Fitting a minibinder to a phage-related protein from Bacteroidia

How does a small protein cover a hydrophobic patch that is surrounded by charges? That was the problem posed by this site on a phage-related protein from Bacteroidia. Phenylalanine, valine and isoleucine side chains lay among lysines, arginines and glutamates, and charged groups are costly to take out of water unless they find a partner.

The target sequence was: MEKPIEVIFLPLAEKFVESIEPKARKKLFQGIRKTKERLIGDWFSKMKGSDGIFEFRFDESGKFYRLFAFWDTEGETETLIAGTHGIAKKTNKTPKDEIRKAERLKREYFEEKKLGDKGN

The starting minibinder, 85 residues long, was: MVERMLRRLLREMAKALEKAPESVRREFERKADEALREYRGMTVDELRERRGDLLDIVFEVGTSAKVGFRLYEMMVDVLDEKARQ

A model of the two together, with the target as the first chain:
């Protein structure tokens, strides 16, 4: 049996999702749901050369939206798609600084998770 | 039939918003009432054509991304299940 996939939004991703237009948010939610169903396609892919950073891709009203994410497979019952942060851009190219930012947020997530696990 | 199903779904979504700020709950209730009045008497095929409009309730309520995604999932599951009839 496969682990259930659960989704969390890190603070910057939550703010980004709440700030984009409803039609773009709907397309993102469609992509996330398809990923939770373990479908494979163009809306979600790993960034080459990154430390496990993925991006959700969705386009609306002439803007190219990206929401960066990573997997947390350390849990007993779940695989998480943690959204780190998002951007809206006029071109299809993803800046390397955004990938590095997502990698930093991923590290911070796992560091905070370790502190919580060691808490008594 | 369709109205009963939609009313139940909207009631379940309102319960999921139980701990949300009062303004969010009231806005959802207002949108839910509008939806029930607008879609009264629809056939399954008509509801399918208006699926996008029904899903917009989720995005107009102004809740957190996590709760919003949960509501989206609940709505899609019901609408997709209904379409299989």
């Amino acid at each position: 049996m496969e682990k259930p996939i659960e989704v969390i939004f890190l603070p910057l991703a939550e703010k980004f999702v709440e700030s984009i237009e409803p039609k773009a948010r709907k397309k993102l939610f469609q992509g996330i749901r398809k990923t939770k169903e373990r479908l494979i396609g163009d809306w979600f892919s790993k960034m080459k050369g990154s430390d496990g950073i993925f991006e959700f891709r969705f386009d609306e009203s002439g803007k190219f939206y990206r929401l960066f994410a990573f997997w947390d497979t350390e849990g007993e019952t779940e695989t998480l798609i943690a959204g780190t942060h998002g951007i809206a851009k006029k071109t299809n190219k993803t800046p390397k600084d955004e990938i590095r930012k997502a990698e930093r947020l991923k590290r911070e997530y796992f560091e905070e998770k370790k502190l919580g696990d060691k808490g008594n | 039939m369709v109205e009963r199903m939609l009313r139940r779904l909207l009631r379940e979504m309102a319960k999921a918003l139980e701990k949300a700020p009062e303004s969010v709950r009231r806005e959802f209730e207002r949108k839910a009432d509008e939806a029930l009045r607008e879609y009264r008497g629809m056939t399954v095929d008509e509801l399918r054509e208006r699926r996008g409009d029904l899903l917009d309730i989720v995005f107009e309520v102004g809740t957190s991304a996590k709760v919003g995604f949960r509501l989206y999932e609940m709505m899609v599951d019901v609408l997709d299940e209904k379409a299989r009839q």

Every structure and binding outcome described here came from computational prediction, and none was measured.

At the start, the binder met the target with its third and fourth helices. From helix 3, Gly52 and Asp56 engaged the target's Lys26, while Phe59 lay against its Arg25, Lys26 and Phe29. From helix 4, Ala65, Phe69, Tyr72 and Val76 supplied packing, and Glu73 and Asp77 formed salt bridges with the target's Lys36 and Arg33, respectively. Each mutant was made from the best design so far, the parent sequence, and compared with it.

The first mutant, A65P, was predicted to bind far better. In helix 4, Ala65 had rested against the target's Phe9, Glu14 and Val17 and made a backbone hydrogen bond to Glu18. Proline gave up that bond but packed against all four residues, and the binder's Glu73 gained a salt bridge to target Arg33. The ring probably filled this spot more fully while stiffening the backbone. The edit was carried forward.

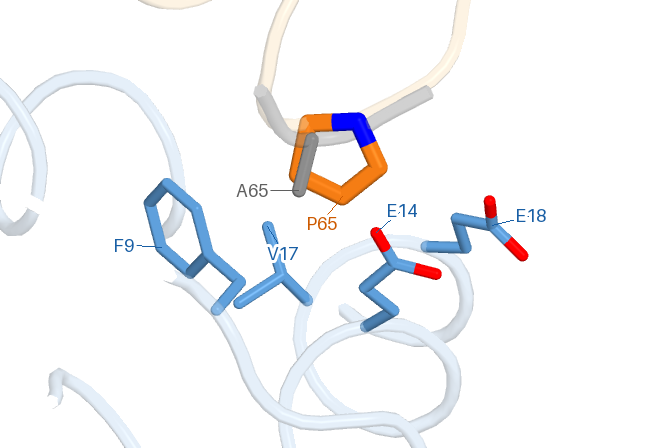
A65P is shown with the old side chain in gray, the new one in orange, and target residues Phe9, Glu14, Val17 and Glu18 in blue. In every panel, a dashed line is a polar contact in that particular model; the discussion ignores those that don't recur across predictions.

F59D with G68V ranked far lower. No reliable complex was predicted, so there were no new contacts to inspect. Aspartate would have put a charge where the binder's Phe59 covered target Phe29, and valine would have added bulk where Gly68, in helix 4, just grazed the same ring. Either could have been responsible.

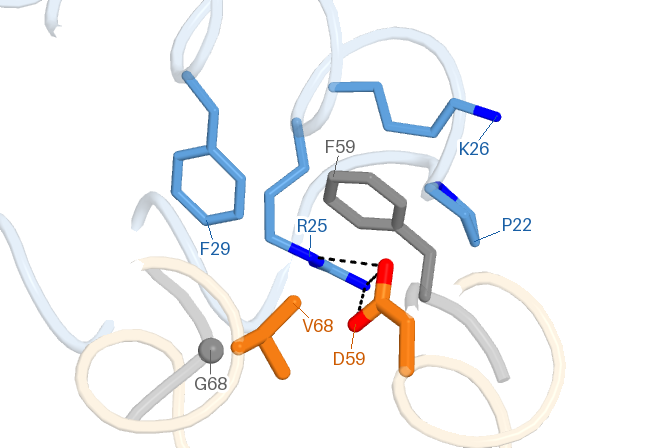
F59D and G68V are shown with target Pro22, Arg25, Lys26 and Phe29.

Together, G52S and Y72F were expected to enhance affinity. Ser52 kept the backbone hydrogen bond to target Lys26 and added one through its side chain. Phe72 still lay against the target's Phe29 and Gln30 but left Arg33, which also lost its salt bridges to the binder's Glu73 and Asp77. The new hydrogen bond or the less polar ring may have outweighed those losses, and both edits entered the parent sequence.

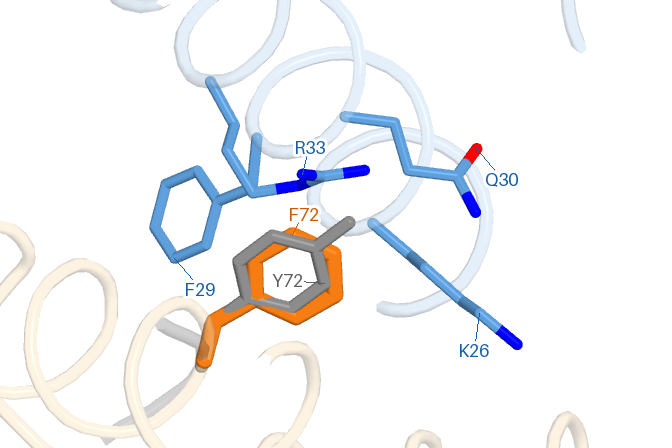
Y72F is shown among target Lys26, Phe29, Gln30 and Arg33.

The mutant carrying K66I and G68L was far inferior by the score. In helix 4, Lys66 had only brushed target Phe9, as Gly68 had Phe29, and after the edits the binder could not be placed with confidence. Both mutants that enlarged Gly68 had now fared this way, suggesting a lack of room there, although each carried another edit.

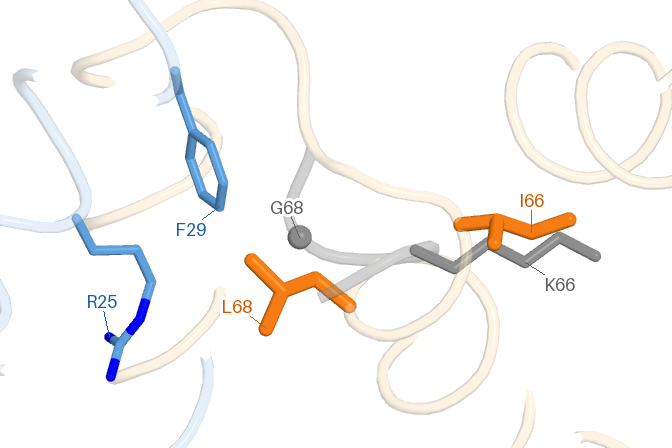
G68L and K66I appear with target Arg25 and Phe29.

On its own, L55E was predicted to bind much more weakly. Leu55, in helix 3, had made only marginal contact with target Lys26, whereas glutamate packed against that lysine and formed a salt bridge with it. The binder's Phe72 also regained contact with target Arg33. These changes looked favorable and did not explain the result.

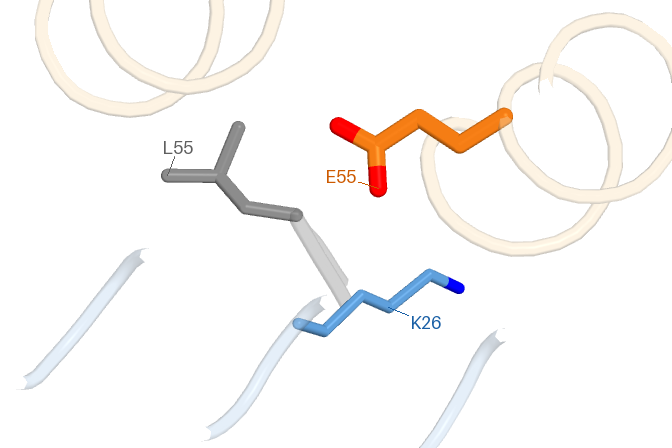
L55E is shown beside target Lys26, with the old binder laid onto the new pose.

The combination of L10F, E34D and K82I ranked higher. These binder positions, in helices 1, 2 and 4 respectively, had no consistent contact with the target before or after. Elsewhere, the binder's Leu55 settled against target Lys26, and its Phe72 and Glu73 regained target Arg33 as Phe69 lost it. An indirect effect on how the helices sat was plausible, but no single edit could be credited. All three were kept.

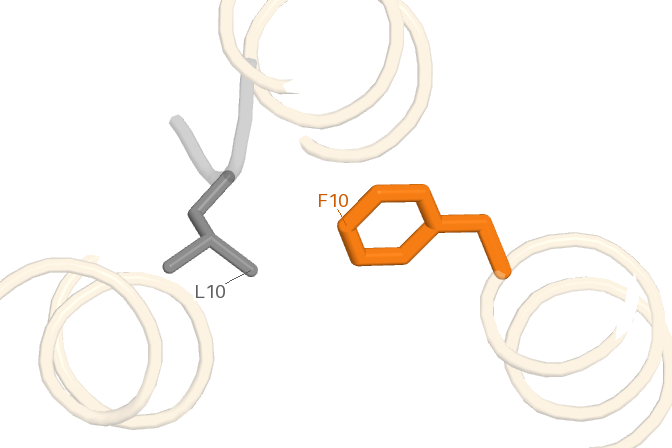
L10F is shown with the old binder laid onto the new pose and no target residue near enough to draw.

Pairing S52E with F59Y was expected to reduce affinity sharply. The prediction offered no dependable binding arrangement. Glutamate replaced the small serine that had hydrogen-bonded to target Lys26, and tyrosine added a hydroxyl to a ring packed against target Arg25, Lys26 and Phe29. Crowding at either position, or burial of that hydroxyl, might have been the cause.

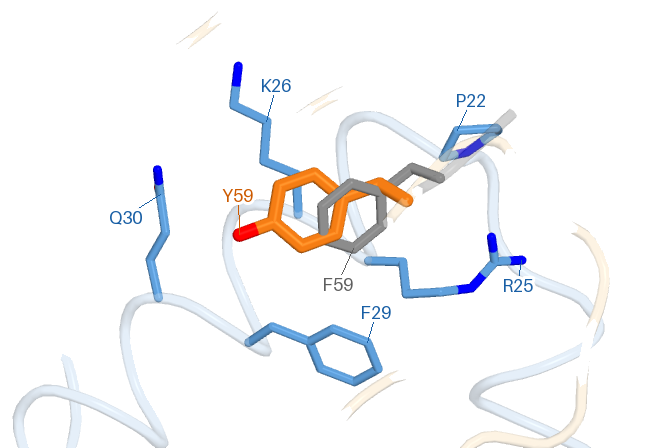
F59Y is shown with target Pro22, Arg25, Lys26, Phe29 and Gln30.

Next came S64A with K66F, which was predicted to bind far worse. The binder's loop residue Ser64 had skimmed target Glu14 and Glu18, and alanine skimmed only Glu18. Phe66 came lightly against target Val7 as well as Phe9, without packing firmly. Such faint contacts explained little, though a serine just ahead of a helix often stabilizes its first turn.

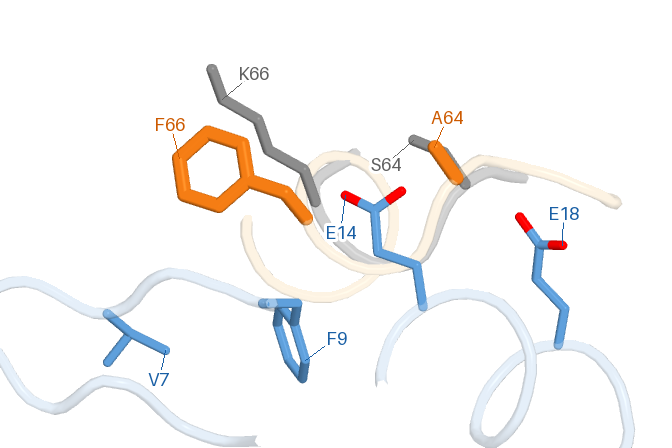
S64A and K66F appear with target Val7, Phe9, Glu14 and Glu18.

D56L and F59I left the ranking essentially unchanged. Leu56 traded the salt bridge to target Lys26 for packing against Pro22 and Lys26. Ile59 kept the phenylalanine's partners, adding target Pro22 and a backbone hydrogen bond to Arg25. The binder's Glu60 also reached Pro22, and its Phe69 replaced Phe72 against target Arg33. Broader packing seemed to offset the lost charge pair, but the parent sequence was retained.

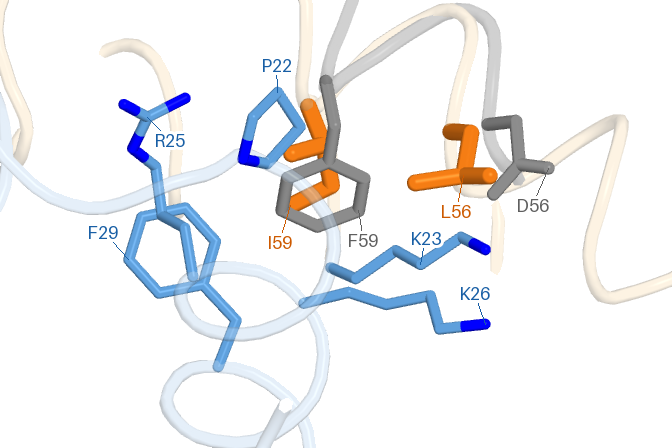
F59I and D56L are shown with target Pro22, Lys23, Arg25, Lys26 and Phe29.

With F69W and F72M, the design ranked much lower. Trp69 kept the target's Phe29 and Ile32 and reached Val7 and Arg33, but left Lys36, while Met72 lost target Gln30. The binder's Leu55 also came off target Lys26, and its Glu73 off Arg33. Both replacements were hydrophobic, so shape probably mattered here as well as oiliness.

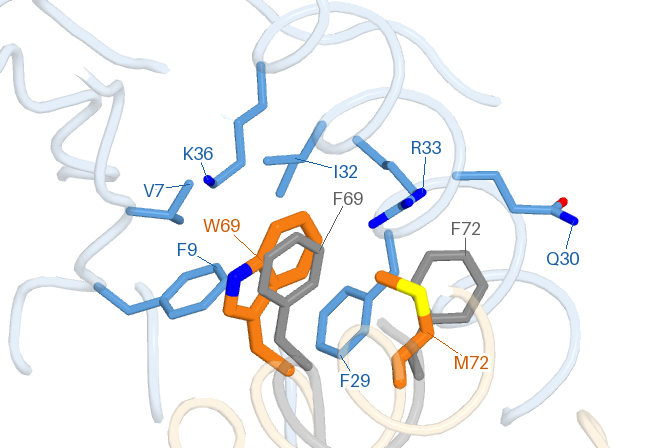
F69W and F72M appear among target Val7, Phe9, Phe29, Gln30, Ile32, Arg33 and Lys36.

P65Y combined with E73D was predicted to bind far more weakly. Tyr65 made hydrogen bonds to target Glu14 and Glu18 but no longer packed against Val17. The shorter Asp73 kept a salt bridge to target Arg33 and lost the one to Lys36. The new bonds apparently could not make up for losing proline's compact fit, glutamate's reach, or both.

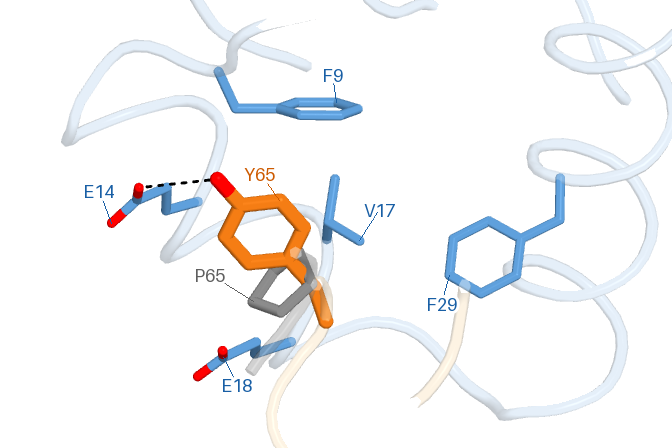
P65Y is shown with target Phe9, Glu14, Val17, Glu18 and Phe29.

S52L with F59Y was greatly inferior by the score, and no trustworthy complex emerged. Leucine could not supply the side-chain hydrogen bond that Ser52 had made to target Lys26. Both mutants with tyrosine at binder position 59 had now lacked a clear fit, casting suspicion on its hydroxyl, but both had also enlarged residue 52.

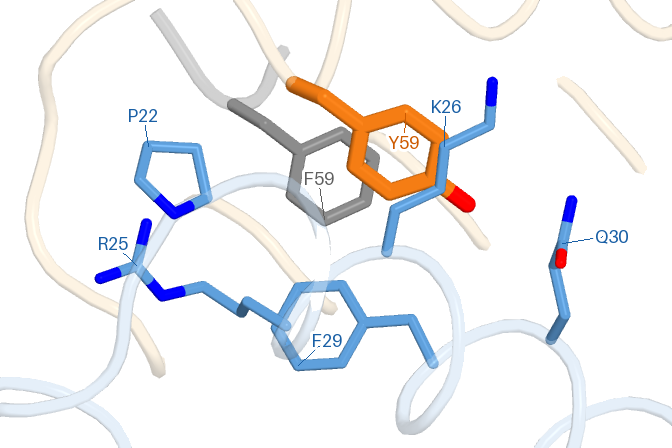
F59Y appears beside target Pro22, Arg25, Lys26, Phe29 and Gln30.

The edits L55A and D56N were expected to reduce affinity substantially. Both loosened the hold on target Lys26: alanine lost the leucine's packing, and asparagine turned a salt bridge into a hydrogen bond. At target Arg33, the binder's Phe69 and Asp80 gained contacts while Glu73 lost its own. Since the earlier Leu56 mutant had managed without the Lys26 salt bridge, the trouble may have been losing charge pairing and packing together.

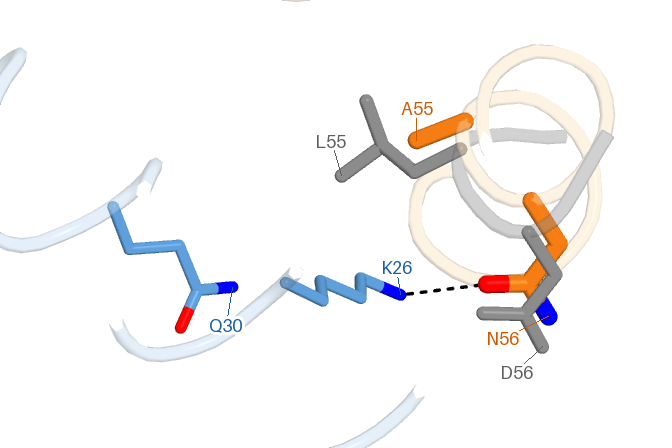
D56N and L55A are shown with target Lys26 and Gln30.

A mutant with S52N and D77A was predicted to bind about as well as the parent sequence. Asn52 lost serine's hydrogen bonds and scarcely reached target Lys26. Alanine removed the salt bridge that Asp77 had by then re-formed with target Arg33, and the binder's Glu73 lost its bridge to that arginine too. These polar links seemed dispensable in this setting, though the edits were not kept.

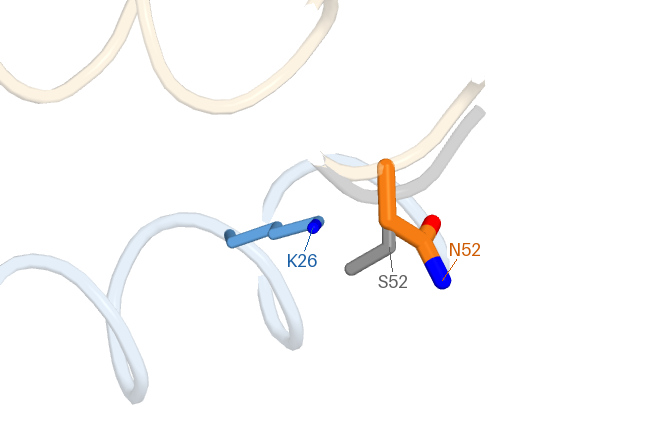
S52N is shown next to target Lys26.

F69A together with E73V ranked far below the parent sequence. The binder's position on the target became uncertain. Alanine removed the ring that had covered target Phe29, Ile32 and Lys36, and valine removed the charge that had paired with Arg33 and Lys36. Helix 4 presumably lost much of its grip, although the two effects could not be separated.

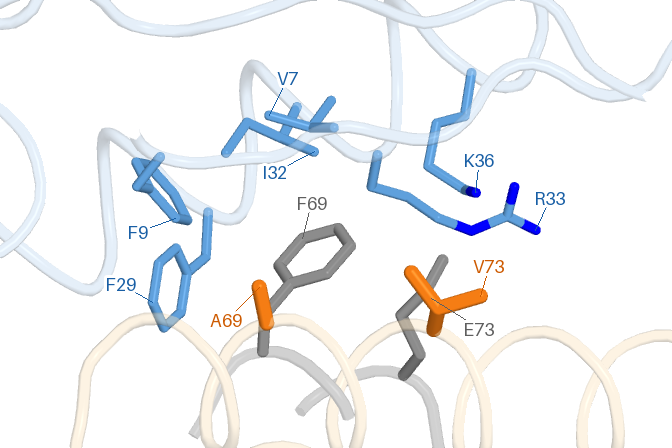
F69A and E73V appear with target Val7, Phe9, Phe29, Ile32, Arg33 and Lys36.

The single edit E73R was predicted to bind much worse, again without a credible bound structure. Glu73 had paired with the target's Arg33 and Lys36, and arginine would have brought a positive charge up to both. Here the outcome belonged to one position, with repulsion the likely reason.

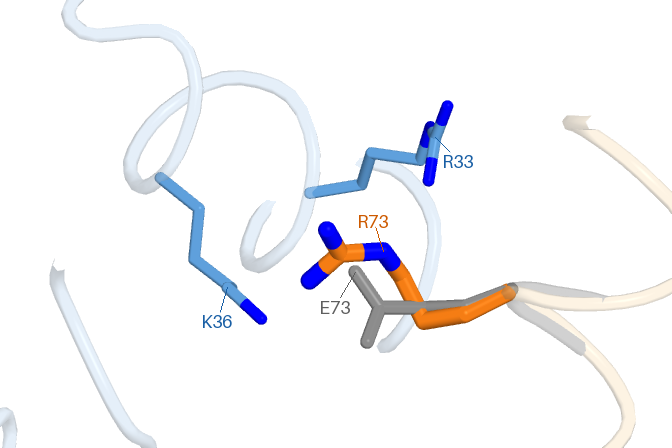
E73R is shown with target Arg33 and Lys36, the mutant laid onto the earlier design's pose.

S23D with L55E was predicted to bind more tightly, and both edits were kept. Binder residue 23, in helix 2, made no lasting target contact as either serine or aspartate. Glu55 preserved the leucine's packing against target Lys26 and added a salt bridge. At target Arg33, the binder's Phe69 and Asp80 took over from Phe72 and Glu73. Yet L55E had made the same salt bridge earlier and ranked far lower, so that bridge alone could not explain the gain. The difference may have come from S23D, from the intervening L10F, E34D and K82I edits, or from their combination.

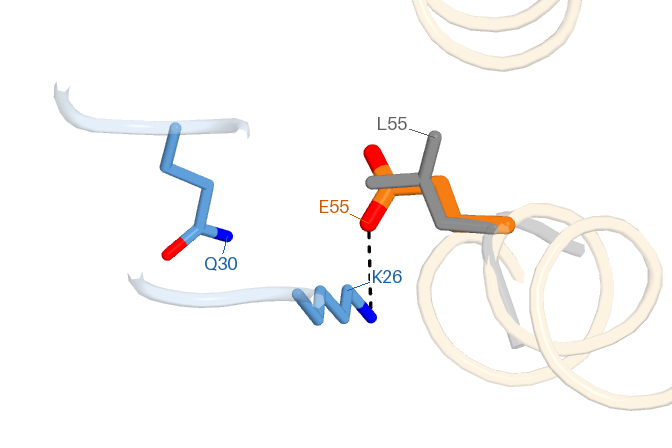
L55E is shown with target Lys26 and Gln30.

That mutant was the best design overall. It carried L10F, S23D, E34D, G52S, L55E, A65P, Y72F and K82I, ranked far higher than the start, and had a confidently predicted interface.

Its sequence was: MVERMLRRLFREMAKALEKAPEDVRREFERKADDALREYRGMTVDELRERRSDLEDIVFEVGTSPKVGFRLFEMMVDVLDEIARQ

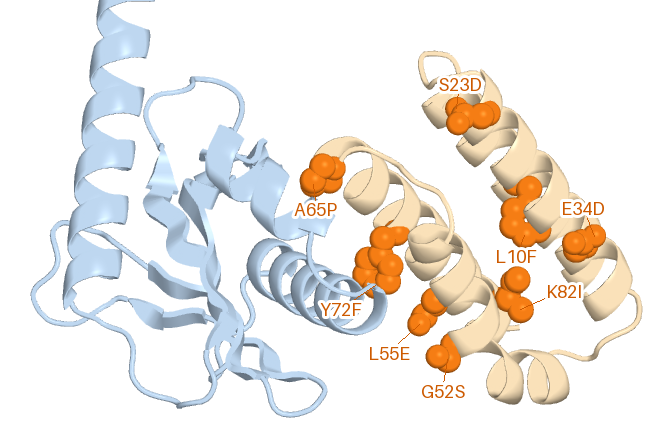
The whole final complex is shown with the target in pale blue, the binder in pale orange, and side chains that differ from the start as orange spheres.

What, then, did this target want from a binder? The predictions favored a hydrophobic center, with binder Phe59, Phe69 and Phe72 gathered around target Phe29, and a compact proline at position 65 against target Phe9, Glu14, Val17 and Glu18. That proline was the only gain traced to a single edit. Isoleucine was tolerated at 59 when accompanied by Leu56.

Around that center, they favored partners for the target's positive charges. Binder Ser52, Glu55 and Asp56 met target Lys26, although the value of Glu55 depended on the rest of the sequence. Binder Glu73 reached target Lys36 despite lying near the like-charged Glu6, and binder Val76, Asp77 and Asp80 met target Arg33. Of these, Ser52 and Asp77 appeared replaceable.

The clearest thing to avoid was arginine at binder position 73. With the caution that paired edits require, the predictions also disfavored enlarging Gly68, putting aspartate or tyrosine at 59, tyrosine at 65 or a hydrophobic residue at 66, resizing Phe69, and stripping both packing and charge from positions 55 and 56.